User: The target is a STAS/SEC14 domain-containing protein from Sphingomonas.

Target sequence: MTLIPIADDPAFAAGIDPATRRLDFALFGHWDLPTVTRFETAIRATVARLPSLGIRPGDQVALFDTTRFTVQSPDVLAALGRIASDPRVTSRRIALVLASALLRMQAKRAMPHLAFFDSRDAALGWLAGNEPPPA

Starting nanobody, numbered sequentially along the chain: QVQLQESGGGLVQAGGSLRLSCAASGRDLDDIVLGWFRQAPGKEREFVAAINWDGDFTNYADSVKGRFTISRDNAKNTVYLQMNSLKPEDTAVYYCAARRFLVRAGDYEYWGQGTQVTVSS

Predicted starting complex, target first:
């Protein structure tokens, strides 16, 4: 596995797998708004690298591993929802991997267009295909 | 599954230089972040520097920025810490550590035995 690292922050990491045209993010802990700002910058940097890898921006898929991401405040969730809906950085398919029922409820309210998974393997399988998200 | 062996420590005068080496072995080294930590007597272990496997991504503690340089030789699976302009406060046991990329930064799973660096005035 050869990920191109884009960000390695105490609160998140970001990389690109060019072989599968996939962006990989891992999110950690409890965030404040300055952390959301750094995260948005990392997403923009990740998308900005895509043309140099032969990937048209928007043709990629994205995986967000939130299994170590905790319950977030309403203002952080609103800011993340805005980013998830921004057409300049969005992906063809977006999968969230979650371990927390409460975080899942928060994420579904803020970002209902994303697909939700209990495991990385299930998310990766869906990202590789064109099927609708599993029931 | 990752084993780490440090070398290169020793005694050096203030203003001098040392180069530490960390040889990594094991399986699945492709996604490894290698880092250096140090622990002075009676103090908490502290982060010094880290480098991703492809070498494009480095990070330094503020206390060493501009004086220390981390680098790698992928053919030898070895990471180096070049320490210049050494000060007595750099005296510590230096540890090589490893984690997977996309694991929380600071959550290092594999540790070497350490190598002593002593900086005299």
């Amino acid at each position: 596995m050869t990920l191109i690292p884009i960000a390695d922050d105490p609160a998140f990491a970001a990389g690109i797998d060019p072989a599968t045209r996939r962006l990989d993010f891992a999110l950690f802990g409890h965030w404040d708004l300055p952390t959301v700002t750094r995260f948005e910058t990392a997403i923009r940097a990740t998308v900005a690298r895509l043309p140099s890898l032969g990937i048209r921006p928007g043709d990629q898929v994205a995986l967000f591993d939130t299994t170590r991401f905790t319950v977030q405040s309403p203002d952080v969730l609103a800011a993340l929802g805005r980013i998830a809906s921004d057409p300049r950085v969005t992906s063809r398919r977006i999968a969230l991997v979650l371990a927390s029922a409460l975080l899942r409820m928060q994420a579904k309210r803020a970002m209902p267009h994303l697909a939700f998974f209990d495991s990385r393997d299930a998310a990766l399988g869906w990202l590789a295909g064109n099927e609708p998200p599993p029931a | 599954q990752v084993q780490l062996q440090e070398s290169g420590g020793g005694l050096v005068q203030a203003g001098g230089s040392l180069r530490l080496s960390c040889a990594a072995s094991g399986r699945d080294l492709d996604d490894i972040v290698l880092g250096w930590f140090r622990q002075a007597p009676g103090k908490e272990r502290e982060f010094v520097a880290a480098i991703n496997w492809d070498g494009d991504f480095t990070n330094y503690a503020d206390s060493v920025k501009g004086r220390f340089t981390i680098s790698r030789d992928n053919a030898k699976n070895t990471v180096y810490l070049q320490m210049n302009s050494l000060k007595p406060e750099d005296t510590a046991v230096y540890y090589c550590a490893a984690r997977r990329f996309l694991v929380r930064a600071g959550d290092y799973e594999y540790w070497g035995q350490g190598t002593q660096v002593t900086v005299s005035s």

Reply: All structures and binding changes here come from computational predictions of each variant's interface, not from measurements.

User: The first variant changes the binder's asparagine 52 to histidine. Asn52, in CDR2, rests against the target's Pro5. Is this predicted to be a stronger binder or a weaker one?

Reply: A stronger one, and it becomes the current lead. His52 keeps the Pro5 contact and also reaches the target's Asp8, forming a hydrogen bond. The ring probably helps by combining a packing surface with a donor for that carboxylate. Nearby, the binder's Trp53 gains contact with Pro5, and its Phe101 with the target's Gly15.

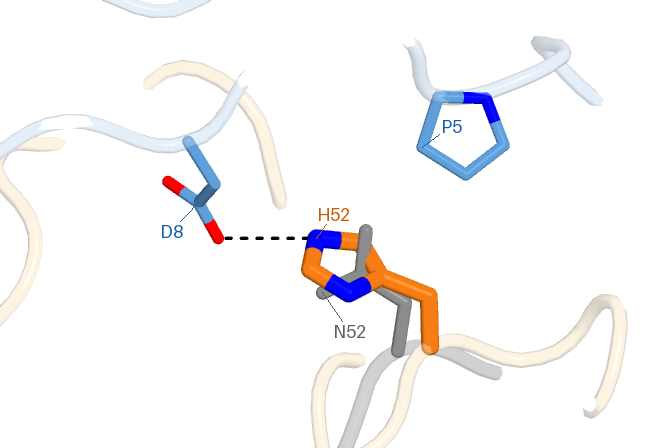
Asparagine 52 to histidine beside Pro5 and Asp8, with the old side chain gray, the new one orange and target residues blue. These views use one predicted model apiece and draw its polar contacts as dashes; only those that persist from model to model count as bonds in the text.

User: Next come phenylalanine 101 to serine and arginine 104 to methionine, both in CDR3. Phe101 lies against the target's Leu3, Pro5, Asp8, Ala13, Ala14 and Gly15, and Arg104 against its Phe28. Is the effect on affinity positive, negative or null?

Reply: Strongly negative, as predicted, with no reliable bound structure emerging. Serine is too small and polar to cover that largely nonpolar patch, which is a likely cause, though the two substitutions cannot be separated.

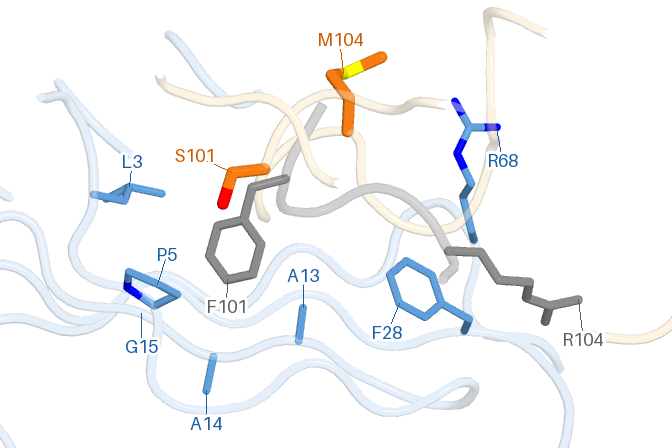
Phenylalanine 101 to serine and arginine 104 to methionine, with target residues including Leu3, Pro5, Ala13 and Phe28.

User: Take tryptophan 53 to methionine, leucine 102 to tyrosine and arginine 104 to isoleucine. On the target, Trp53 touches Thr2, Leu3 and Pro5 and hydrogen-bonds to the Leu3 backbone. Leu102 meets Leu3, Ala13, Asp24 and Ala26, its backbone bonding to Arg68, while Arg104 touches Phe28. Would this make the binder better?

Reply: Probably not; predicted binding is far worse, and the model cannot place the binder with confidence. Methionine lacks tryptophan's hydrogen-bond donor, and tyrosine may be too bulky at 102, but any of the three could be responsible.

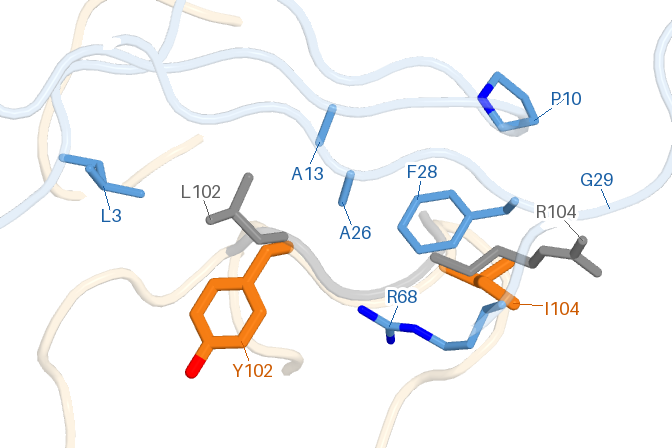
Leucine 102 to tyrosine and arginine 104 to isoleucine, with target residues including Leu3, Ala13, Ala26 and Phe28.

User: The binder's Ala105, in CDR3, only grazes the target's Asp8, Asp9 and Pro10. Does alanine 105 to valine weaken binding?

Reply: No, it is predicted to strengthen it, and this variant is now the current lead. Valine packs against all three residues, so its two extra methyl groups seem to fill space that alanine leaves empty.

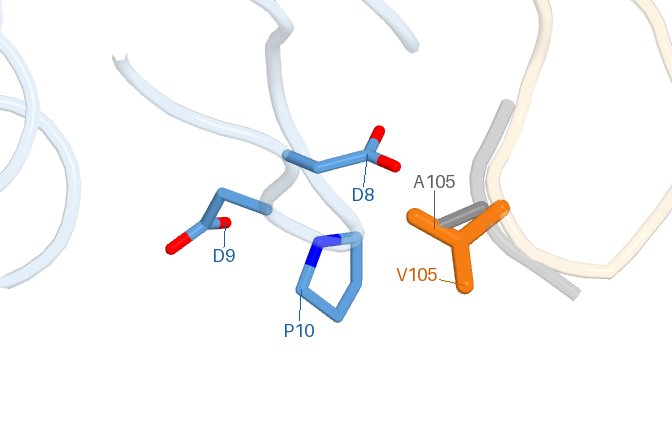
Alanine 105 to valine next to the target's Asp8, Asp9 and Pro10.

User: The binder's Arg99, in CDR3, forms a salt bridge with the target's Asp8. Arginine 99 to methionine: keep or toss?

Reply: Toss; predicted binding falls sharply, and no dependable complex is found. Methionine is long and flexible but uncharged, so Asp8 presumably loses an important partner.

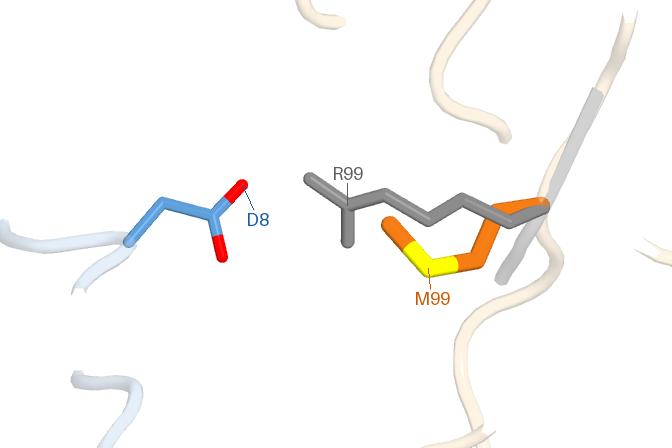
Arginine 99 to methionine near the target's Asp8, with the variant overlaid on the earlier design's pose.

User: How does arginine 99 to glutamine, replacing the same bridge to Asp8, affect complex formation?

Reply: Complex formation is predicted to be heavily disfavored, again without a trustworthy structure. Glutamine can donate hydrogen bonds but is shorter and neutral, which suggests that polarity alone is not enough.

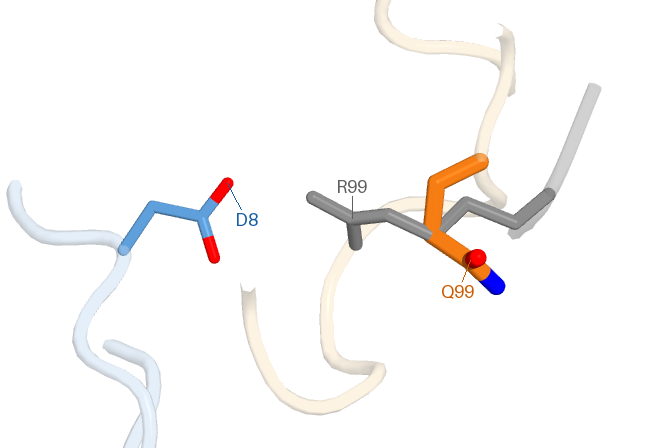
Arginine 99 to glutamine beside the target's Asp8.

User: Consider phenylalanine 57 to isoleucine with leucine 102 to methionine. Phe57, in CDR2, lies along the target strand from Pro5 to Asp8, and Leu102 still meets Leu3, Ala13, Asp24 and Ala26. Stronger or weaker than the current lead?

Reply: Stronger, by prediction, so both substitutions carry forward. Ile57 keeps Pro5, Ile6 and Ala7 but gives up Asp8. Met102 retains leucine's contacts, including the backbone bond to Arg68, and adds the target's Phe25. The binder's Asp54 also takes over packing against Thr2 from Trp53. Methionine's flexible chain may fit the site more closely, but neither substitution is tested alone.

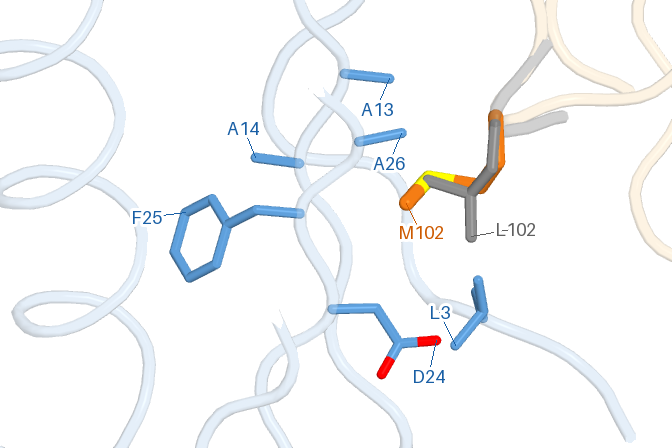
Leucine 102 to methionine among the target's Leu3, Ala13, Asp24, Phe25 and Ala26.

User: Now aspartate 31 to glutamate, histidine 52 to serine and valine 105 to proline. Asp31, in CDR1, touches the target's Thr2 and hydrogen-bonds to the Leu3 backbone. His52 engages Pro5 and Asp8, and Val105 sits against Asp8 and Pro10. Is the effect positive, negative or null?

Reply: Negative, in the prediction. Glu31 loses the hydrogen bond and just brushes Thr2, Ser52 keeps only Pro5, and Pro105 only Pro10. Among other shifts, the binder's Ile57 picks up Asp8, while Phe101 loses Gly15. The lost hydrogen bonds and looser hold on Asp8 may explain the decline, with no single substitution clearly to blame.

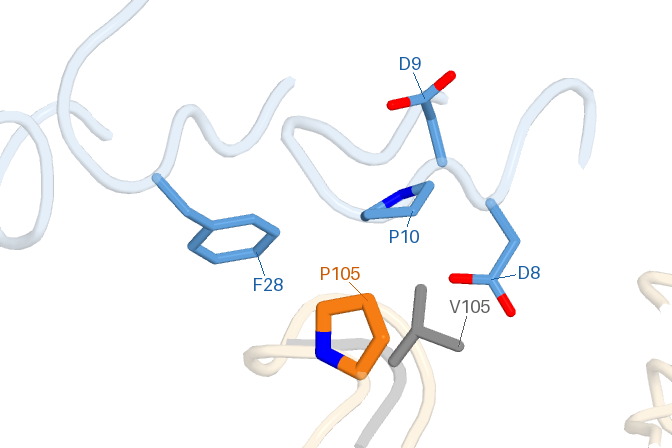
Valine 105 to proline near the target's Asp8, Asp9, Pro10 and Phe28.

User: Another variant combines aspartate 54 to isoleucine, valine 103 to threonine and arginine 104 to tyrosine. On the target, Asp54 touches Thr2, Val103 skims Asp8, Phe28 and Arg68, and Arg104 rests on Phe28. Would these improve the binder?

Reply: Probably, yes; predicted binding improves, making this the current lead. Tyr104 packs against both Pro10 and Phe28, while Ile54 and Thr103 make only glancing contacts. The binder's Asp31 loses its Thr2 contact and its bond to Leu3, so those appear dispensable. An aromatic ring suits proline and phenylalanine neighbors, making tyrosine a plausible but unproven source of the gain.

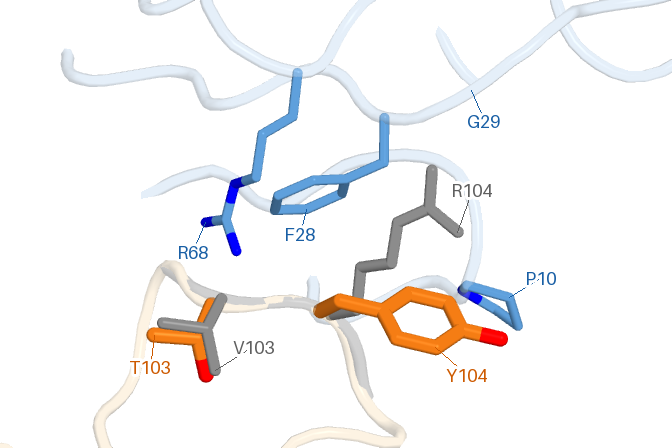
Arginine 104 to tyrosine and valine 103 to threonine, with the target's Pro10, Phe28, Gly29 and Arg68.

User: The binder's Val33, in CDR1, makes faint contact with the target's Asp8. Does valine 33 to lysine weaken binding?

Reply: Yes, the predicted loss is large. Lys33 packs against Asp8 and even forms a salt bridge with it, so the contacts do not explain the result. Perhaps another long, positive side chain is costly where the binder's Arg99 and His52 already converge.

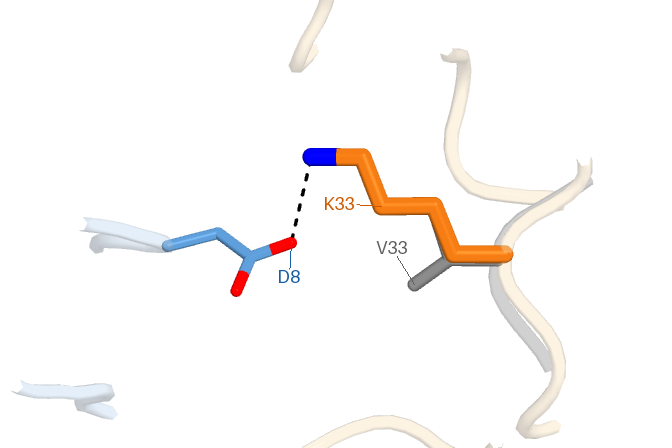
Valine 33 to lysine beside the target's Asp8.

User: Arg99 still bridges to the target's Asp8. Keep or toss arginine 99 to tyrosine?

Reply: Toss; binding is expected to be much worse, and the binder finds no convincing placement. A rigid, neutral ring probably cannot replace arginine's charge pairing, despite its hydroxyl.

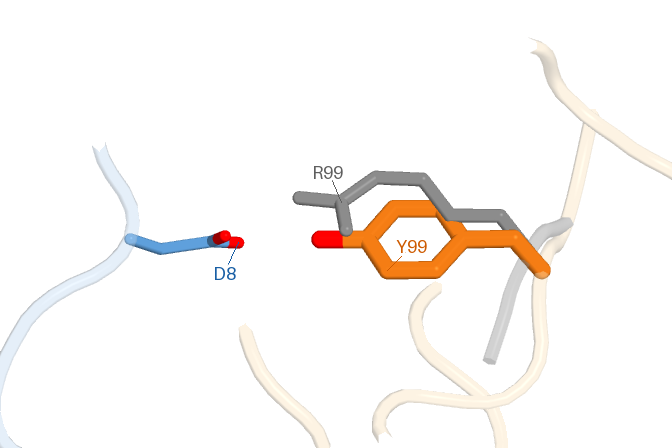
Arginine 99 to tyrosine near the target's Asp8, with the variant superimposed on the earlier design's pose.

User: Tyr104 touches the target's Pro10 and Phe28. What does tyrosine 104 to glycine do to complex formation?

Reply: It is predicted to disfavor it greatly. Gly104 loses Pro10 and scarcely reaches Phe28 and Arg68, and a new backbone hydrogen bond from the binder's Thr103 to Arg68 does not compensate. This lone substitution shows that position 104 matters, probably through packing, though glycine may also loosen the loop.

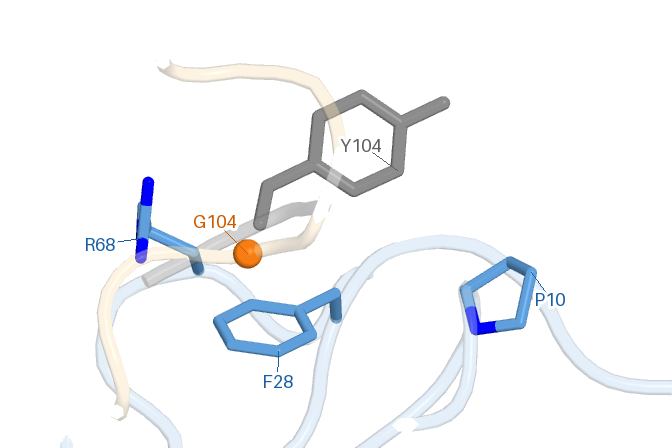
Tyrosine 104 to glycine, with the target's Pro10, Phe28 and Arg68.

User: Pair histidine 52 to serine with tyrosine 104 to serine. His52 contacts the target's Pro5 and bonds to Asp8, and Tyr104 spans Pro10 and Phe28. Is that a stronger binder or a weaker one?

Reply: A much weaker one, as modelled. Ser52 loses Asp8 and hardly meets Pro5, while Ser104 keeps only Phe28. The binder's Val105 also slips off Asp8, although its Asp30 gains a hydrogen bond to Thr2. Both serines seem too short, but their shares of the loss are unknown.

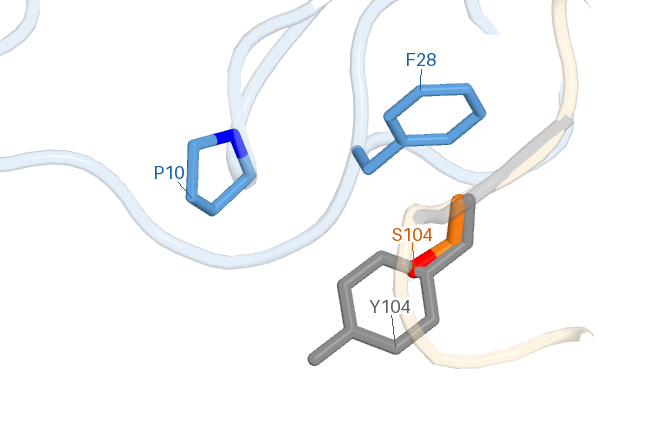
Tyrosine 104 to serine beside the target's Pro10 and Phe28.

User: What about phenylalanine 101 to valine with tyrosine 104 to lysine? Phe101 covers the target patch around Leu3, Pro5 and Ala13, and Tyr104 lies on Pro10 and Phe28. Positive, negative or null?

Reply: The computed effect is negative. Val101 retains only a slight touch on Leu3, and Lys104 keeps Phe28 but misses Pro10. Valine is nonpolar yet leaves most of the patch uncovered, so size probably matters at 101, though lysine may contribute to the loss.

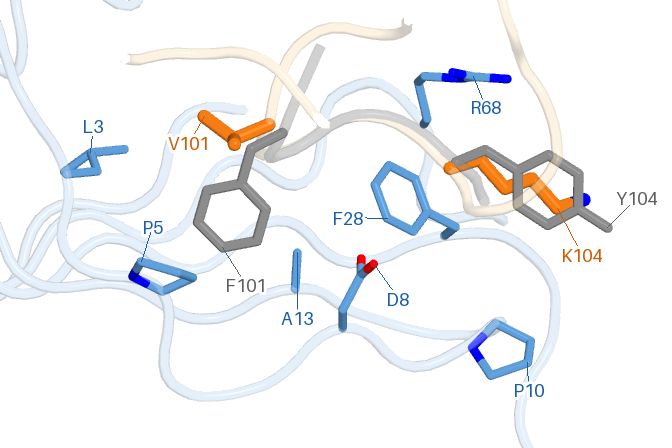
Phenylalanine 101 to valine and tyrosine 104 to lysine, with target residues including Leu3, Pro5, Pro10 and Phe28.

User: Ile57 touches the target's Pro5, Ile6 and Ala7, and Arg99 pairs with Asp8. Would isoleucine 57 to valine with arginine 99 to lysine make the binder better?

Reply: Probably not; predicted binding is far worse. Val57 loses Ala7, and Lys99 barely reaches Asp8, forming no salt bridge. The binder's Ile54 settles against Thr2 and Pro5, but Tyr104 loses Pro10 and Val105 loses Asp8. Charge without arginine's reach and forked tip may be insufficient, although valine could share the blame.

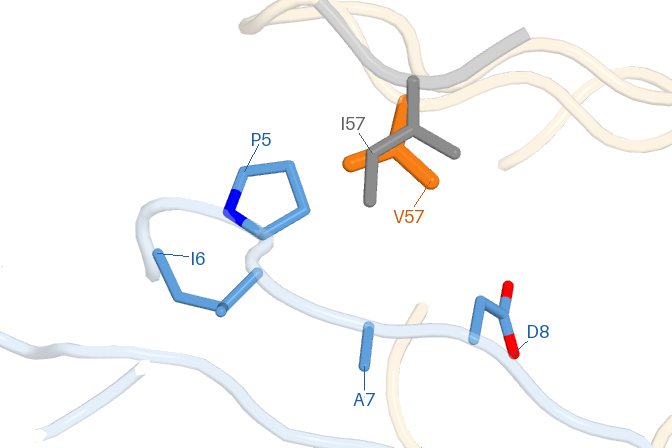
Isoleucine 57 to valine along the target's Pro5, Ile6, Ala7 and Asp8.

User: Which design is best overall?

Reply: The current lead, carrying His52, Ile54, Ile57, Met102, Thr103, Tyr104 and Val105. It has a confidently modelled interface and is predicted to bind far better than the starting nanobody.

Final sequence: QVQLQESGGGLVQAGGSLRLSCAASGRDLDDIVLGWFRQAPGKEREFVAAIHWIGDITNYADSVKGRFTISRDNAKNTVYLQMNSLKPEDTAVYYCAARRFMTYVGDYEYWGQGTQVTVSS

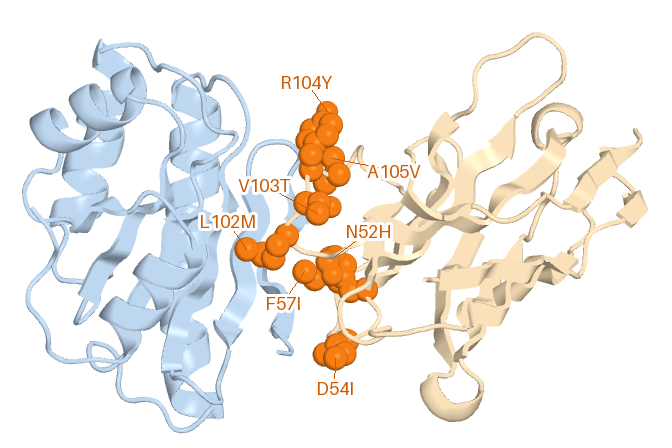
The final complex, with the target pale blue, the binder pale orange and side chains that differ from the start as orange spheres.

User: What does this target want from a binder?

Reply: The predictions favor a grip centered on the target's Asp8, with a salt bridge from the binder's Arg99 and a hydrogen bond from His52. Around it they favor close packing: a large aromatic at 101 over Leu3, Pro5 and Ala13 through Gly15, tyrosine at 104 across Pro10 and Phe28, and valine at 105 against Asp8 and Pro10. Methionine at 102, reaching Asp24 through Ala26, and isoleucine at 57, along Pro5 through Ala7, are favored as a pair. The binder's Asp107 also forms a salt bridge with the target's Arg68, though its importance is untested.

The predictions argue against replacing Arg99, adding lysine at 33 or stripping the side chain from 104. Variants with small residues at 52 or 101 also fare worse, though always alongside other substitutions.